Nanobody variants against the bacterial toxin RelE

An isoleucine on a helix of the bacterial addiction module toxin RelE lay at the centre of the binding site, touched by all three complementarity-determining regions (CDRs) of the starting nanobody. All structures and outcomes described here were computed, and none was measured.

RelE sequence: MQRRGELLPRARKDLEALPLSIQDQIIAKIELLRDFPELGPAMVDAFQGYRAILAAKNSYRVVYRILADDLVEVAYIRQCARQTRLRLVRGKE

Starting nanobody: QLQLVESGGGLVQAGGSMRLSCAASRNLIYGVFGWHRQAPGKQRELVAKILGLTTDYADSVKGRFTISRDNTKNTVYLQMNSLKVEDTAVYYCAAREFLSTEIYWGQGTQVTVSS

A model of the two together, with the target as the first chain:
């Protein structure tokens, strides 16, 4: 068996907490990392060494890193649009 | 280890319907599932596959066959309608675990369509 990646416990818990239709959309996007591990742009600062892709109509950020032999490790999944949108729309930060 | 067990095959008259089931021995909620078939003297061919919300079908079965899954039962189904004699084959369930390249196969179930 050749595994190209895995979900860390935090990422699995994050995913299982979401509605099934959202889970399916996120899973479909994560499966692309099997063949295209560098799909997500590199993150910076405290998350240097990690990458992120957007899923489920850009509502969720999937944070992952690439280990030796292009093995993908999915670290966690977070809803991203709401907090960013509130800061930008309000202009009152 | 993953075990796949097909059931639901048998004899059916042309124009009839049949539903195949494939039970997985453990939870593969995020896996890719498929049905393949092999007729006598022919190569095994993909019939249908499912990943999340995405389904795909061989041209010869589009509009007649439907793949679906029930994650609470670790089971994948193939609903076969408007069956034709040329659908006669051994049908195999296949699965690939999330983010893996290895394919697991069931033992197969015979489907025979009589005229």
């Amino acid at each position: 068996m050749q595994r190209r990646g895995e979900l860390l416990p935090r990422a699995r818990k994050d995913l299982e907490a979401l509605p099934l239709s959202i889970q399916d959309q996120i899973i479909a996007k994560i499966e692309l990392l099997r063949d295209f591990p560098e799909l997500g742009p590199a993150m910076v600062d405290a998350f240097q060494g990690y990458r992120a892709i957007l899923a489920a109509k850009n509502s969720y950020r999937v944070v992952y890193r690439i280990l030796a032999d292009d093995l993908v490790e999915v670290a966690y999944i977070r809803q991203c649009a709401r907090q960013t949108r509130l800061r930008l729309v309000r202009g009152k930060e | 280890q993953l075990q796949l067990v097909e059931s639901g095959g048998g004899l059916v008259q042309a124009g009839g319907s049949m539903r195949l089931s494939c039970a997985a021995s453990r939870n593969l909620i995020y896996g890719v599932f498929g049905w393949h078939r092999q007729a006598p003297g022919k190569q095994r061919e993909l019939v249908a596959k499912i990943l999340g919300l995405t389904t795909d079908y061989a041209d010869s079965v589009k509009g007649r066959f439907t793949i679906s899954r029930d994650n609470t039962k670790n089971t994948v189904y193939l609903q076969m309608n408007s069956l034709k004699v040329e659908d006669t084959a051994v049908y195999y369930c296949a699965a690939r675990e999330f983010l893996s390249t290895e394919i697991y196969w069931g033992q197969g179930t015979q489907v025979t369509v009589s005229s």

Residues are numbered sequentially along each chain, not by an antibody scheme. In the nanobody's CDR1, Tyr30 rested against target Leu15 and Ile27 and hydrogen-bonded to Gln23. In CDR2, Leu51 met target Ile27 and Glu31, and Leu53 met Asp24. CDR3 supplied Arg96, paired with target Glu31, along with Phe98 and Leu99, which spanned the helix and a neighbouring strand. Each mutant was made from and compared with the parent sequence, meaning the best design up to that point.

The CDR3 double mutant R96V, E102I ranked worse. Binder Arg96 had formed a salt bridge with target Glu31, whereas binder Glu102 had no stable contact. The mutant could not be placed reliably on RelE. Loss of the charge pair was a plausible cause, although the replacements were not separated.

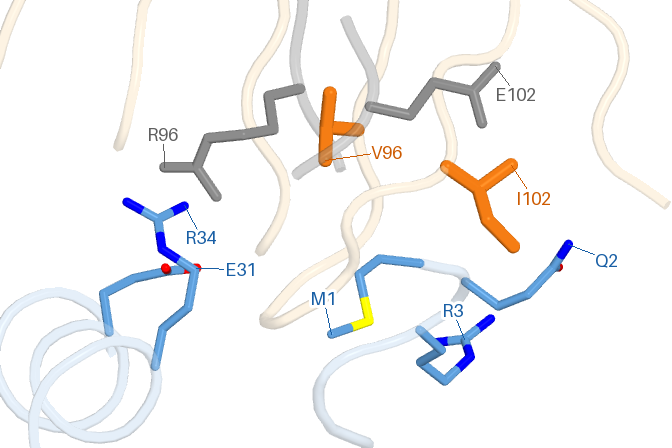
R96V and E102I near target Gln2, Arg3, Glu31 and Arg34, with old side chains in gray, new ones in orange and target residues in blue. Throughout, dashed lines are the polar contacts of just the one model drawn; some don't hold up in repeat predictions, and the text doesn't count them.

F98W, also in CDR3, came out behind in the prediction. The phenylalanine had nestled among target Leu7, Ile27, Ile30 and Glu31. No dependable pose emerged with tryptophan, whose larger ring may not have fitted there.

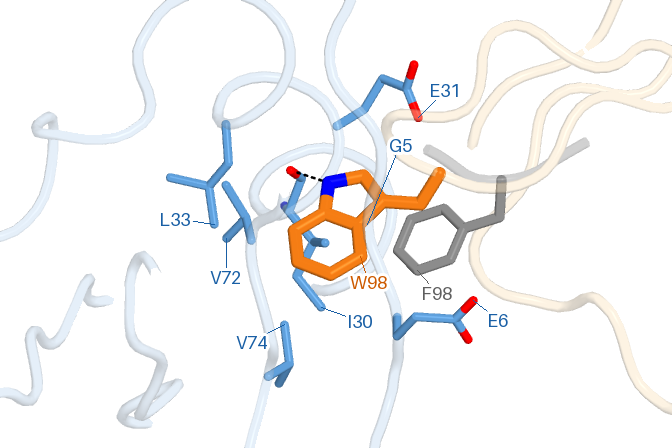
F98W with target Gly5, Glu6, Ile30, Glu31, Leu33, Val72 and Val74.

Predicted binding was weaker with L53D and F98R together. The pose was uncertain, but the old contacts suggested that aspartate would face the like charge of target Asp24, while arginine would bring a charge among target Leu7, Ile27 and Ile30.

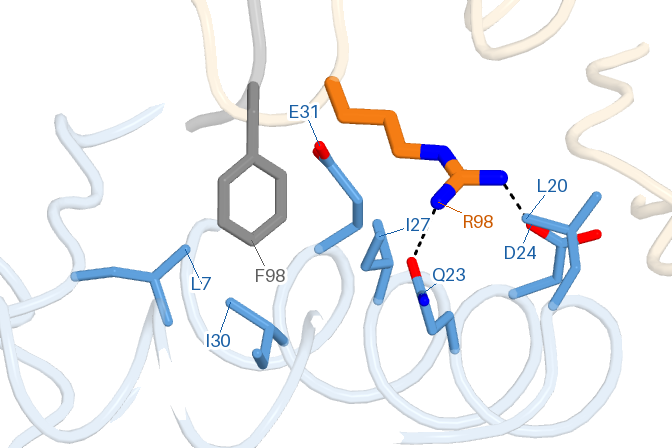
F98R with target Leu7, Ile27, Ile30 and Glu31 among the surrounding residues.

Y30L in CDR1 ranked lower and left the binding geometry unresolved. Leucine could not reproduce the tyrosine's hydrogen bond to target Gln23 and probably covered less of Leu15 and Ile27. The starting design remained the parent sequence.

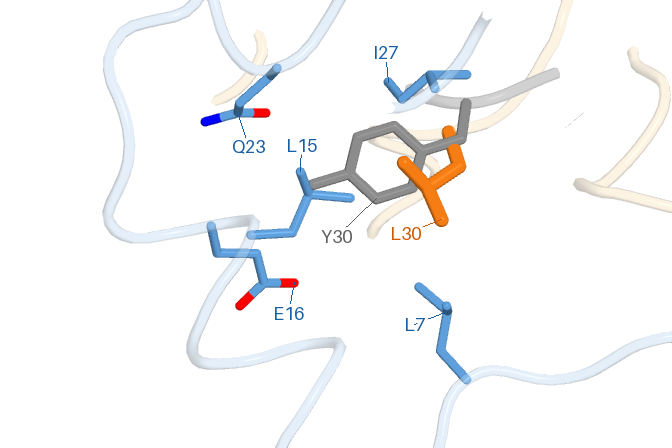
Y30L with target Leu7, Leu15, Glu16, Gln23 and Ile27.

The mutant combining Y30W with S100Q in CDR3 came out far ahead in the prediction and became the parent sequence. Tryptophan kept the tyrosine's contacts, including the hydrogen bond to target Gln23, and its broader ring also reached Leu7, Arg12 and Glu16. Binder Ser100 had only grazed target Arg34, whereas glutamine hydrogen-bonded to the backbone of target Gly5 and, through its own backbone, to Arg34. Either replacement, or both, could have produced the gain.

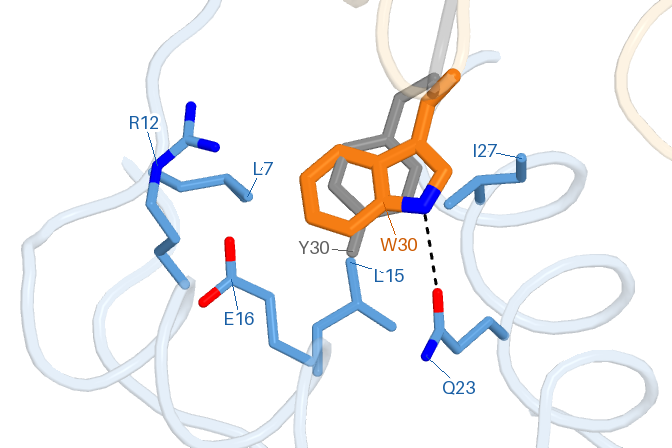
Y30W with target Leu7, Arg12, Leu15, Glu16, Gln23 and Ile27.

F98Y ranked far worse. Tyrosine hydrogen-bonded to the backbone of target Ile27 and Glu31 but no longer touched Leu7. Nearby, binder Leu99 lost its packing and backbone hydrogen bond with target Glu31, and binder Gln100 lost its bond to Arg34. Accommodating the hydroxyl apparently disturbed the rest of the loop.

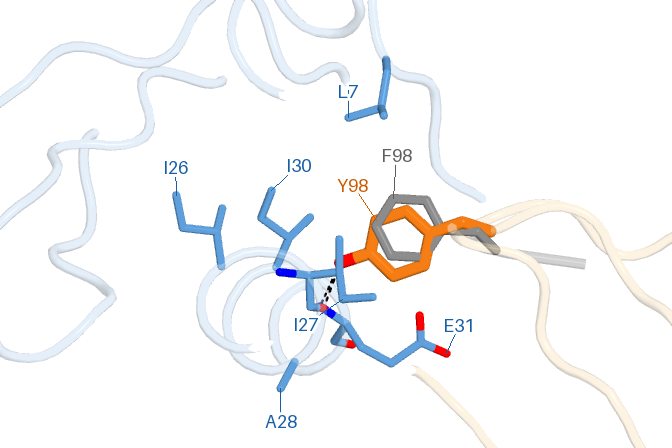
F98Y with target Leu7, Ile26, Ile27, Ala28, Ile30 and Glu31.

Q100W was expected to hurt binding greatly. The glutamine had bonded to target Gly5 and Arg34, and no trustworthy arrangement was found with tryptophan. A bulky ring was presumably a poor substitute for a flexible amide beside the target's strand.

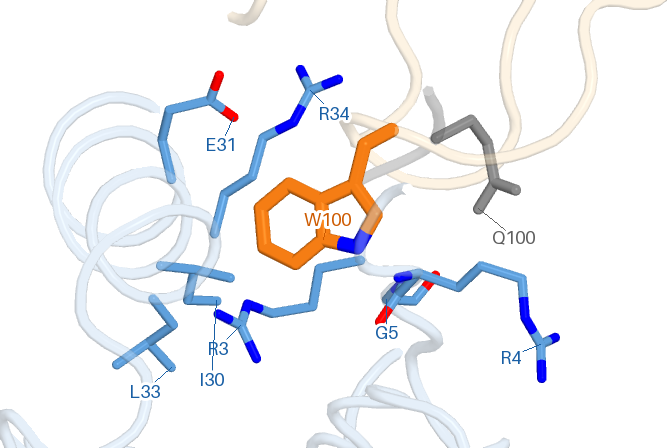
Q100W with target Arg3, Arg4, Gly5, Ile30, Glu31, Leu33 and Arg34.

The CDR2 pair G52Y and L53D fell far behind in the prediction. Where glycine had scarcely reached target Asp24, tyrosine lay against it and formed a hydrogen bond. However, binder Asp53 lost the leucine's contact with Asp24, and binder Leu51 came away from Glu31. Repulsion between the aspartates or crowding by the tyrosine could have been responsible.

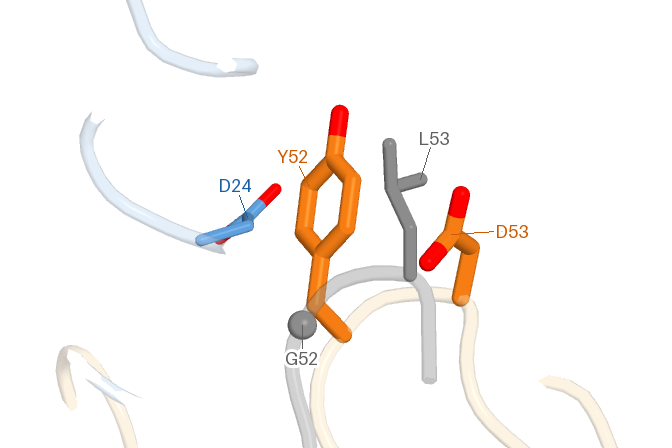
G52Y and L53D with target Asp24.

L53N combined with F98Y ranked much lower. The original residues had covered target Asp24 and the nonpolar patch around Ile27, but the new contacts could not be established. Because F98Y had fared very poorly alone, the result said little about asparagine.

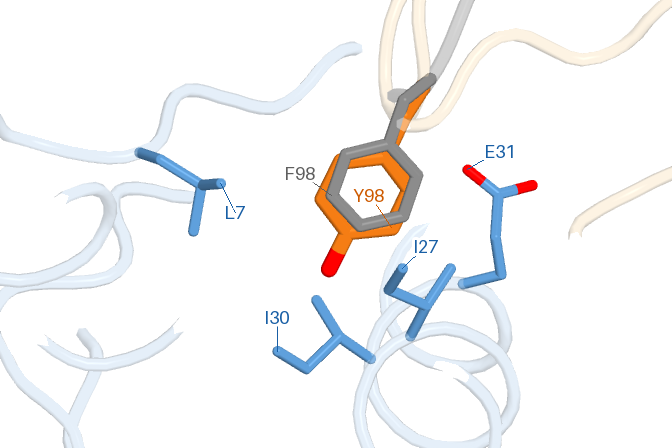
F98Y with target Leu7, Ile27, Ile30 and Glu31.

With L51Q in CDR2, predicted binding was stronger, and the replacement was carried forward. Glutamine preserved the leucine's packing against target Ile27 and Glu31 and added a hydrogen bond to Glu31. Binder Leu53 gained a backbone hydrogen bond to target Asp24, although binder Leu99 lost its own to Glu31. An amide seemed to suit this boundary between nonpolar and acidic surface.

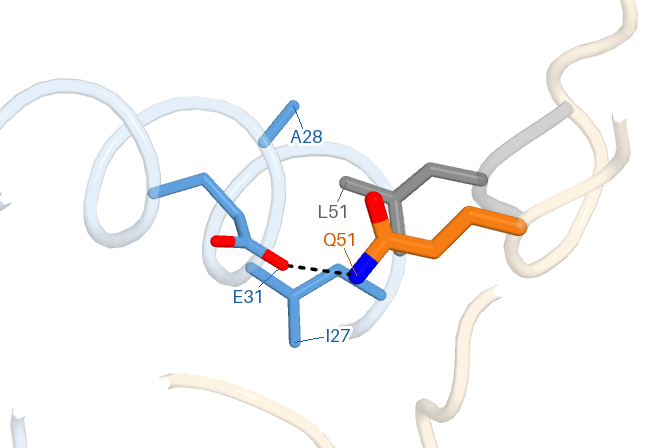
L51Q with target Ile27, Ala28 and Glu31.

The R96A, F98L mutant ranked far worse than the new parent sequence. Alanine gave up the salt bridge to target Glu31, while leucine retained target Leu7, Ile27 and Glu31 but lost Ile30. The missing charge pair looked the larger loss, though this mutant could not show that by itself.

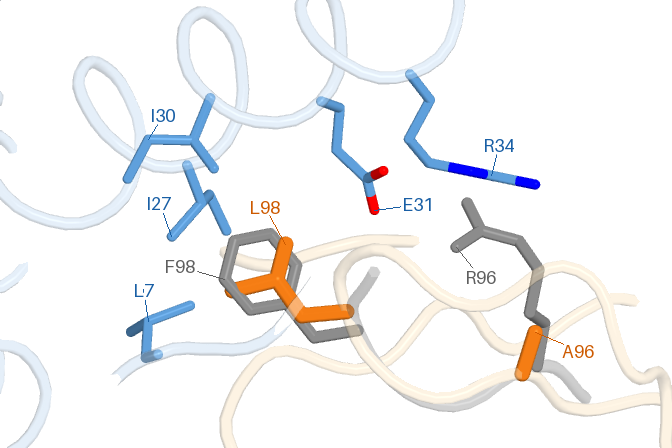
F98L and R96A with target Leu7, Ile27, Ile30, Glu31 and Arg34.

L28I in CDR1 left the ranking essentially unchanged and was not retained. Neither side chain made lasting contact with RelE.

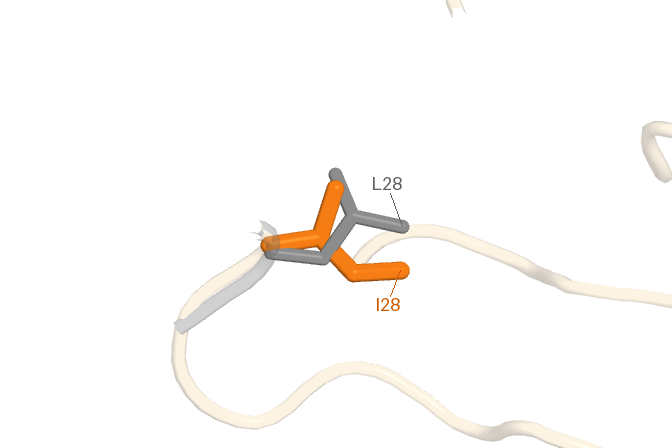
L28I, with no target residue near enough to be drawn.

W30Q with G52N made predicted binding much weaker. Glutamine kept the hydrogen bond to target Gln23 and the contact with Ile27, but left Leu7, Arg12, Leu15 and Glu16 beyond its reach. Asparagine added hydrogen bonds to target Asp24 and the Leu20 backbone, and lay against Asp24 and Ile27. These additions apparently could not make up for the surface the tryptophan had covered.

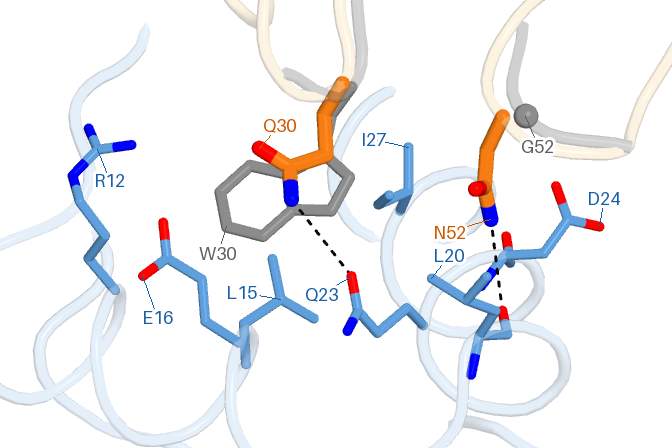
W30Q and G52N with target Arg12, Leu15, Glu16, Leu20, Gln23, Asp24 and Ile27.

R96Y alone ranked far lower. Tyrosine merely brushed target Arg34, the salt bridge to Glu31 disappeared, and binder Leu99 lost its packing against Glu31. This single replacement suggested that the charge pair outweighed any repulsion between binder Arg96 and target Arg34.

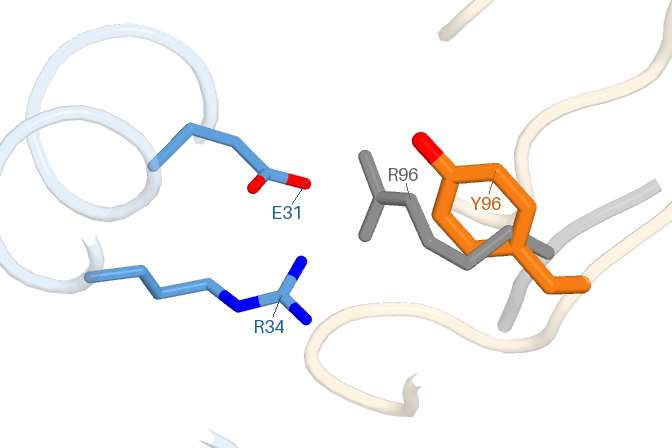
R96Y with target Glu31 and Arg34.

The reversion Q51L, combined with R96N, came out far behind in the prediction. Leucine still touched target Ile27 and Glu31 but offered no hydrogen bond, and asparagine found no stable partner. With binder Leu99 also losing its packing there, target Glu31 was deprived of much of its contact, which probably explained the result.

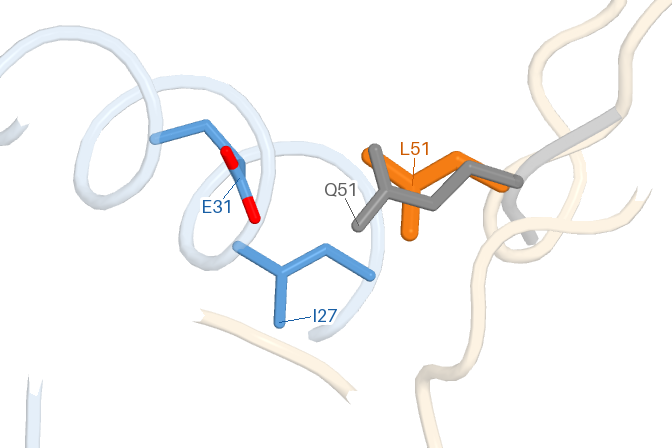
Q51L with target Ile27 and Glu31.

F33M in CDR1 ranked about level with the parent sequence and was not adopted. Like the phenylalanine, methionine had no persistent contact with the target.

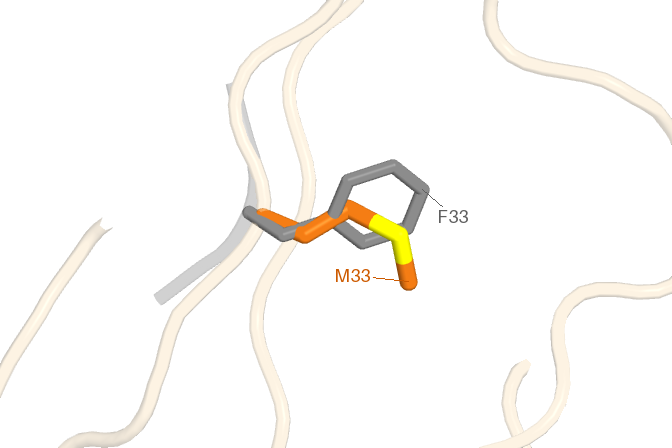
F33M, with no target residue within drawing range.

G52V together with F98L ranked higher, and both replacements were kept. Valine settled against target Leu20, Asp24 and Ile27, where glycine had only skimmed Asp24, and binder Leu53 now reached Leu20 as well. Binder Leu98 again held target Leu7, Ile27 and Glu31 without Ile30. Binder Leu99 regained its backbone hydrogen bond to target Glu31 but lost packing against Leu7 and Glu31. Fuller CDR2 packing was a plausible source of the gain, although neither replacement was tested alone.

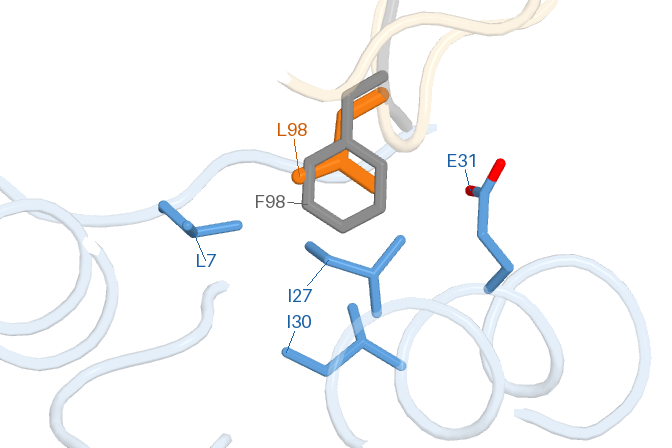
F98L with target Leu7, Ile27, Ile30 and Glu31.

This mutant was the best design overall. It carried Y30W, L51Q, G52V, F98L and S100Q, ranked far better than the starting nanobody, and had a confidently predicted interface.

Final nanobody: QLQLVESGGGLVQAGGSMRLSCAASRNLIWGVFGWHRQAPGKQRELVAKIQVLTTDYADSVKGRFTISRDNTKNTVYLQMNSLKVEDTAVYYCAARELLQTEIYWGQGTQVTVSS

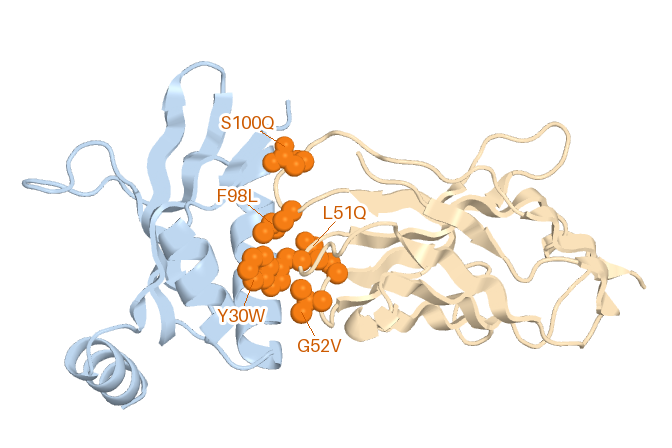
The final complex, with RelE in pale blue, the nanobody in pale orange and side chains that differ from the start as orange spheres.

Overall, the predictions favored a binder that covered the nonpolar surface around target Ile27 and supplied polar partners for its rim. At binder position 30 they favored a broad aromatic side chain able to hydrogen-bond to target Gln23. Target Glu31 was best served by arginine at binder position 96 and glutamine at 51, each supported by a single replacement. The best design placed aliphatic side chains at 52 and 53 against target Leu20 and Asp24, with binder Thr54 hydrogen-bonding to Asp24. Position 98 suited a moderately sized nonpolar residue, phenylalanine or (alongside Val52) leucine, while binder Leu99 and Gln100 bonded to the target backbone at Gly5. The predictions disfavored removing Arg96, shrinking residue 30, placing tryptophan or tyrosine at 98, and placing tryptophan at 100. Arginine at 98 and aspartate at 53 also appeared unfavorable, though they were seen only in double mutants.